# Side-chain substitutions in a minibinder against salutaridine reductase

The target is salutaridine reductase, a plant enzyme of morphine biosynthesis. The site considered here is formed mainly by helices and loops, and mixes hydrophobic, polar and charged residues.

Target sequence: MPETCPNTVTKRRCAVVTGGNKGIGFEICKQLSSNGIMVVLTCRDVTKGHEAVEKLKNSNHENVVFHQLDVTDPIATMSSLADFIKTHFGKLDILVNNAGVAGFSVDADRFKAMISDIGEDSEELVKIYEKPEAQELMSETYELAEECLKINYNGVKSVTEVLIPLLQLSDSPRIVNVSSSTGSLKYVSNETALEILGDGDALTEERIDMVVNMLLKDFKENLIETNGWPSFGAAYTTSKACLNAYTRVLANKIPKFQVNCVCPGLVKTEMNYGIGNYTAEEGAEHVVRIALFPDDGPSGFFYDCSELSAF

The starting design, a 71-residue minibinder: MTEEEKKELRREMMIEVLRKMFKAKSTEERDRIYREFRDAVLELGLMNRQMLKYVWFLRLLFFGKDSLPLG

All structures and effects on binding are computed, and none is measured. Each trial alters the best binder so far, termed the parent sequence.

## Trial 1: Phe22Met

Phe22 lies in the binder's first helix, with unknown contacts because the starting design cannot be placed reliably on the target. Phe22Met is predicted to weaken affinity. The variant's placement is also uncertain, so no contact explains the loss.

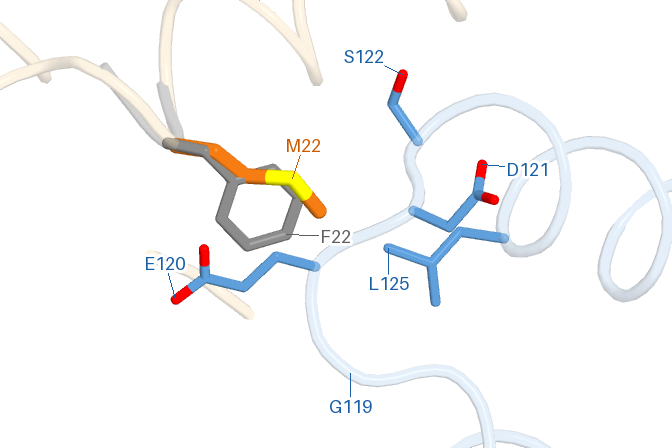
Phe22Met near target Glu120 and Leu125, with the old binder laid onto the new pose (old side chain gray, new orange, target residues blue). The close-ups each come from a single predicted structure, whose polar contacts are dashed; the discussion ignores those that don't recur across predictions.

## Trial 2: Phe22Asp and Arg49Trp

Phe22 becomes aspartate and Arg49, in the third helix, becomes tryptophan; neither has established contacts. After these substitutions, the binder shows a predicted loss in affinity. The pose remains unresolved, and the two effects cannot be separated.

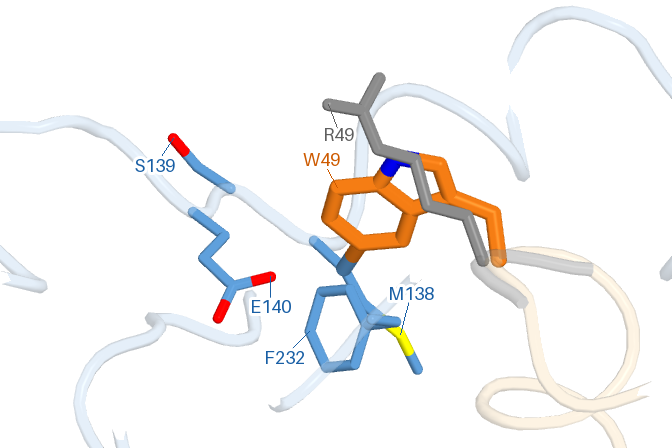
Arg49Trp near target Met138, Glu140 and Phe232, with the old binder laid onto the new pose.

## Trial 3: Leu42Ala and Leu70Lys

Leu42, in the second helix, is shortened and Leu70, in the terminal loop, gains a charge; their partners are likewise unknown. The variant's modelled affinity seems about the same as the parent's. No dependable pose emerges, and the starting design remains the parent sequence.

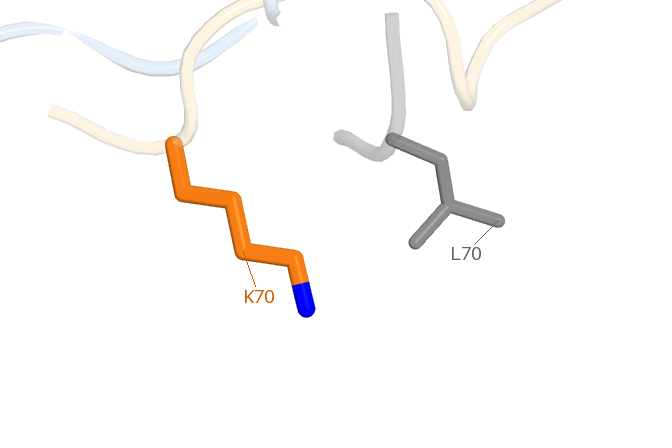
Leu70Lys, with the old binder laid onto the new pose and no target residue close enough to draw.

## Trial 4: Lys25Glu and Leu52Phe

The charge of loop residue Lys25 is reversed and Leu52, in the third helix, becomes aromatic, again without known contacts. Predicted binding strength grows, and this variant becomes the parent sequence.

A defined pose appears, with Phe52 against target Phe232 and Gly233, while Glu25 has no lasting partner. Aromatic packing may anchor the helix, although neither substitution is tested alone.

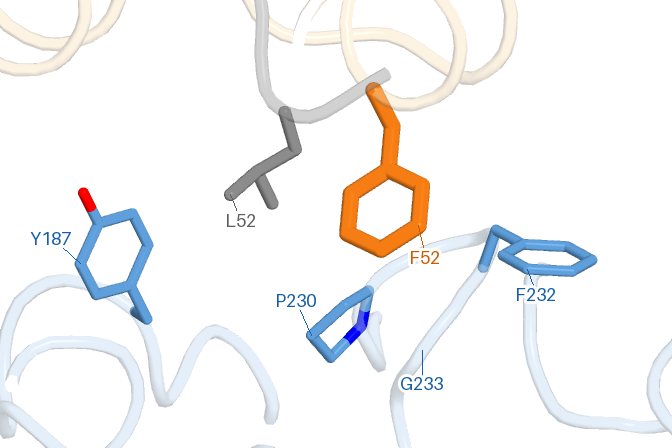
Leu52Phe near target Tyr187, Pro230, Phe232 and Gly233.

## Trial 5: Glu28Gln and Phe57Met

Glu28, in the second helix, has no regular target partner, whereas Phe57, in the third, lies against target Phe111, Tyr129, Ala134 and Leu137. Together, Glu28Gln and Phe57Met leave predicted affinity essentially as it is, and are not retained.

Gln28 stays free, and Met57 meets target Phe111, Leu125 and Tyr129. The pose shifts, bringing binder Phe52 against target Phe104 and Met138. Flexible methionine apparently suits this hydrophobic patch too.

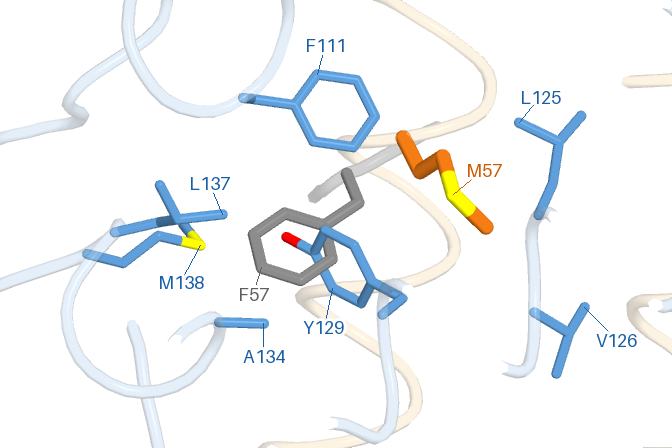
Phe57Met near target Phe111, Leu125 and Tyr129.

## Trial 6: Phe22Met and Leu58Arg

In the parent sequence, Phe22 rests on target Glu120 and Leu125, while Leu58, in the third helix, makes no persistent target contact. With methionine and arginine in their places, the binder shows a large predicted loss in affinity. The defined pose disappears, perhaps through the missing ring, the added charge, or both.

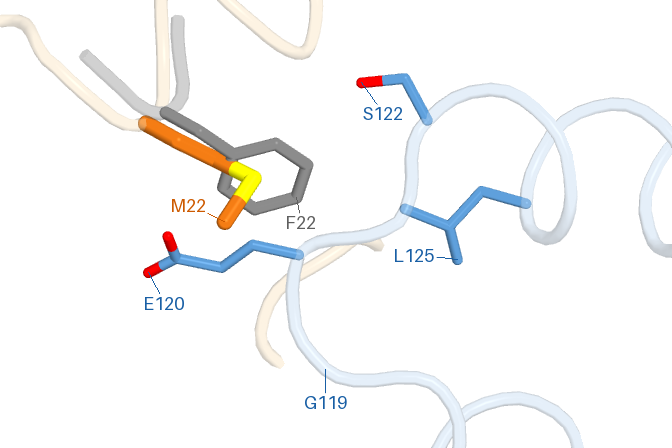
Phe22Met near target Glu120 and Leu125, with the variant laid onto the earlier design's pose.

## Trial 7: Tyr34Leu and Leu58Lys

Tyr34, in the second helix, becomes leucine and Leu58 becomes lysine; neither touches the target consistently. The variant's computed affinity appears far lower, and its placement becomes uncertain. Both charged replacements of Leu58 accompany large losses, suggesting a need for nonpolar surroundings, but neither is isolated.

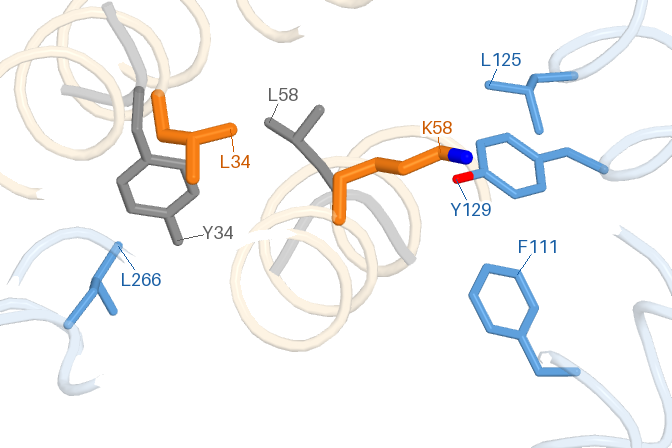
Leu58Lys and Tyr34Leu near target Phe111, Leu125, Tyr129 and Leu266, with the variant laid onto the earlier design's pose.

## Trial 8: Phe22Met and Leu61Ile

Phe22Met is now paired with isoleucine at Leu61, a third-helix residue touching target Phe111. Predicted binding strength shrinks, and the pose is again unresolved. Since Phe22Met alone is unfavorable in the starting design, it probably contributes; isoleucine's branching near the backbone may also fit the helix poorly.

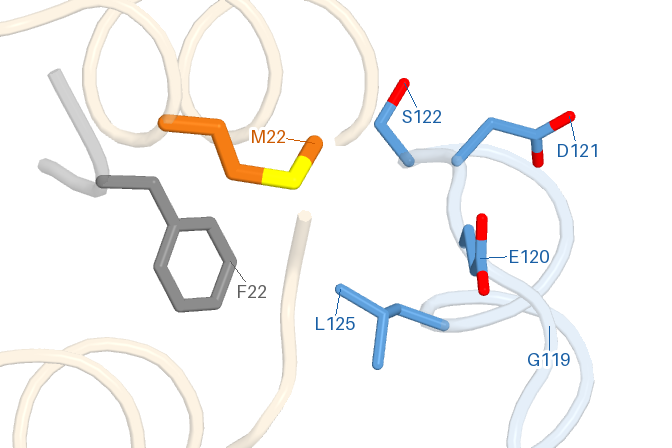
Phe22Met near target Glu120, Ser122 and Leu125.

## Trial 9: Arg30Gln

Arg30, in the second helix, has no stable contact with the target. Arg30Gln greatly improves predicted affinity and is carried into the parent sequence.

Gln30 has no steady partner either, but the pose shifts. Binder Asp39 gains a hydrogen bond to target Tyr187, while binder Gln50 and Phe52 settle against target Tyr129 and Pro230, respectively. The benefit seems indirect: removing a long, positive side chain may let the helices seat better.

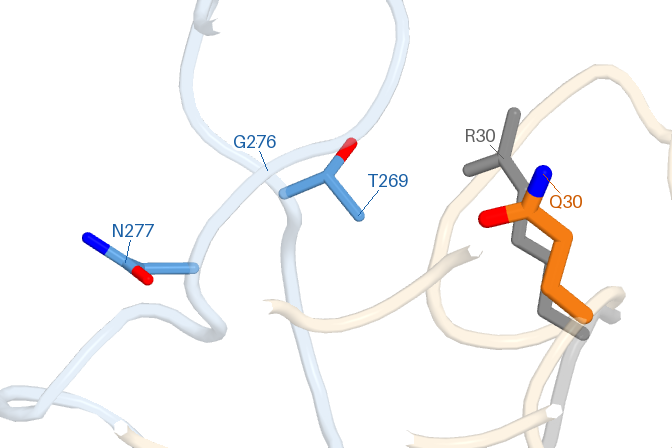
Arg30Gln near target Thr269, Gly276 and Asn277.

## Trial 10: Gln50Asp

Gln50, early in the third helix, lies against target Tyr129 and hydrogen-bonds to it through its own backbone. After Gln50Asp, the binder shows a steep predicted fall in affinity. Asp50 keeps neither interaction, and new packing of binder Arg11 on target Glu130 does not compensate. Aspartate is probably too short and too charged to cover the ring.

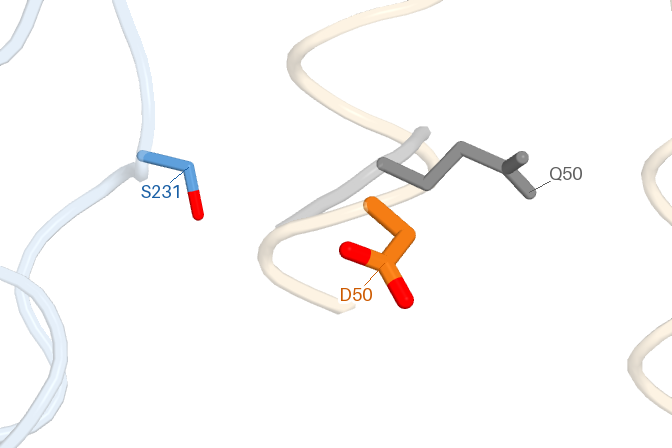
Gln50Asp near target Ser231, with the old binder laid onto the new pose.

## Trial 11: Phe22Val and Arg35Gly

Phe22 covers target Glu120 and Leu125, and Arg35, in the second helix, forms a salt bridge with target Asp304. The Phe22Val/Arg35Gly variant's modelled affinity seems much lower, and no reliable pose remains. Lost packing, a lost charge pair and glycine's tendency to loosen helices could each contribute.

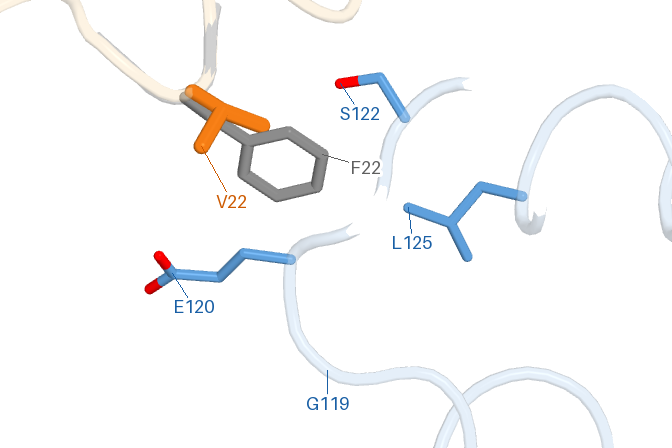
Phe22Val near target Glu120 and Leu125.

## Trial 12: Met47Ile

Met47, in the loop before the third helix, only grazes target Tyr187. With isoleucine, predicted binding strength shrinks sharply.

Ile47 loses that contact and the pose shifts. Despite new contacts with target Glu130 and Val106, binder Asp39 parts from target Lys186 and Tyr187, and binder Leu18 from target Leu125. The branched side chain may reshape the loop and misalign the helices.

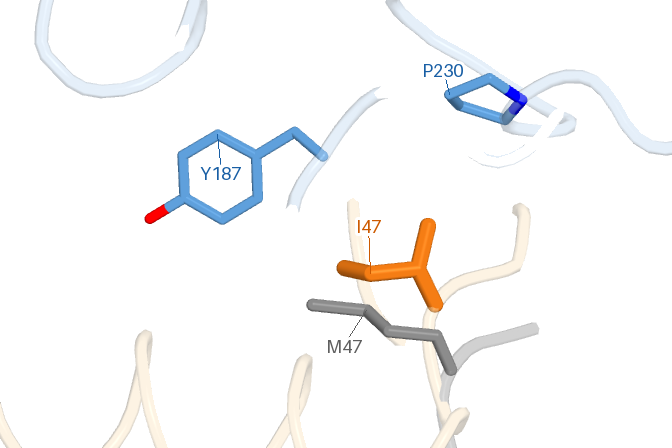
Met47Ile near target Tyr187 and Pro230.

## Trial 13: Leu60Phe

Leu60, in the third helix, touches target Phe111. Leu60Phe leaves predicted affinity about unchanged and is not retained. The ring additionally reaches target Val106 and Ala108, but binder Leu68 and Pro69 lose their packing on target Val106 and Val101, respectively. These gains and losses may cancel.

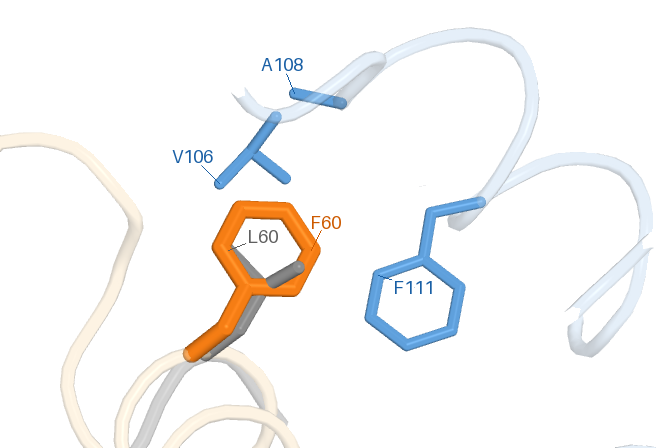
Leu60Phe near target Val106, Ala108 and Phe111.

## Trial 14: Tyr54Phe and Val55Ile

In the third helix, Tyr54 lies against target Tyr129 and hydrogen-bonds to it through its own backbone; Val55 has no consistent partner. After Tyr54Phe and Val55Ile, the binder shows a large predicted loss in affinity.

Phe54 keeps both interactions and Ile55 gains none, so local contacts do not explain the result. Elsewhere, binder Arg35, Asp39 and Lys53 lose polar links to target Asp304, Tyr187 and Met138, respectively, which may reflect altered helix packing.

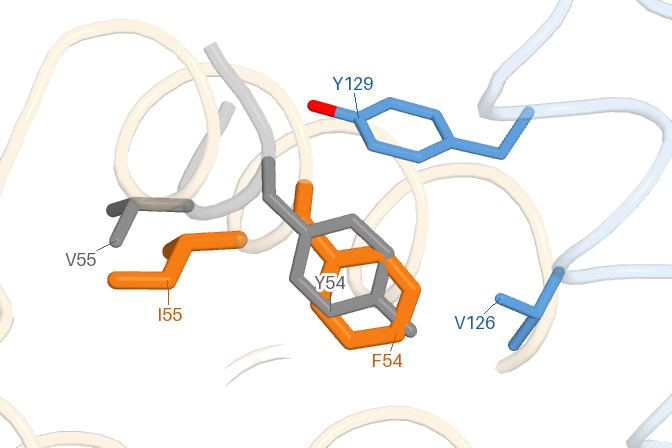
Tyr54Phe and Val55Ile near target Val126 and Tyr129.

## Trial 15: Phe63Val

Phe63, late in the third helix, sits against target Leu266. The Phe63Val variant's computed affinity appears far lower, and it cannot be placed reliably. Valine is probably too small to maintain this hydrophobic contact.

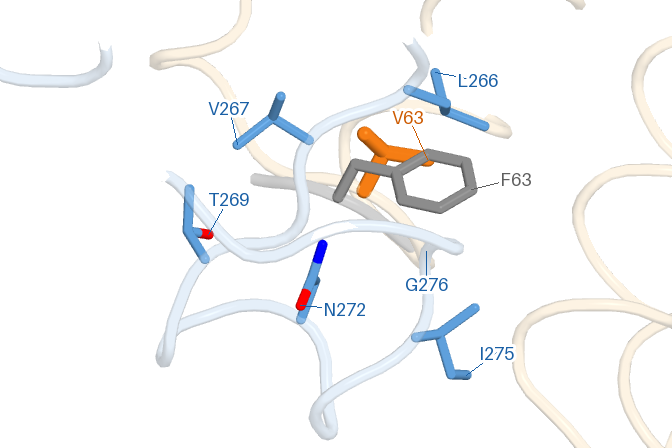
Phe63Val near target Leu266, Val267 and Ile275.

## The final design and the target's preferences

The best design, from trial 9, combines Lys25Glu, Arg30Gln and Leu52Phe. It has a confidently modelled interface and far higher predicted affinity than the starting design.

Final sequence: MTEEEKKELRREMMIEVLRKMFKAESTEEQDRIYREFRDAVLELGLMNRQMFKYVWFLRLLFFGKDSLPLG

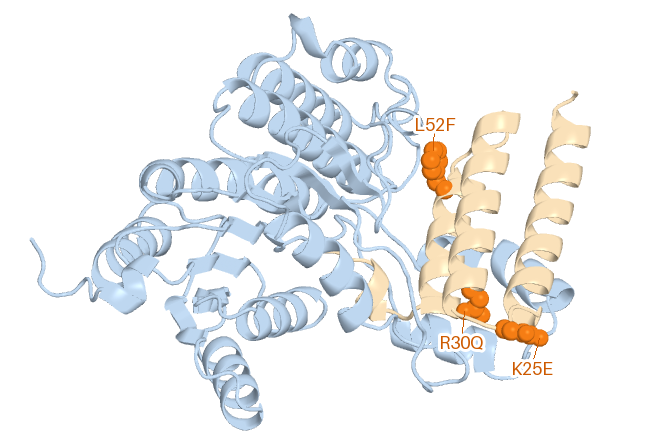
The final complex, with the target pale blue, the binder pale orange and side chains differing from the start as orange spheres.

The predictions favor a hydrophobic face on the binder's third helix: aromatic Phe52 and Trp56 against target Phe232, Phe63 against target Leu266, and large nonpolar side chains at 57, 60 and 61 around target Phe111. Methionine at 57 and phenylalanine at 60 appear tolerated. Binder Gln50 and Tyr54 cover target Tyr129, and position 22 appears to prefer phenylalanine against target Leu125.

The modelled interface also pairs binder Arg11, Arg19, Arg35, Asp39 and Arg49 with target Glu130, Glu123, Asp304, Lys186 and Glu225, respectively, although none is tested alone. Away from direct contact, neutral glutamine is favored over arginine at 30.

The predictions argue against isoleucine at 47, aspartate at 50, valine at 63 and smaller residues at 22. On the weaker evidence of paired substitutions, they also disfavor positive charge at 58, glycine at 35 and Tyr54Phe with Val55Ile.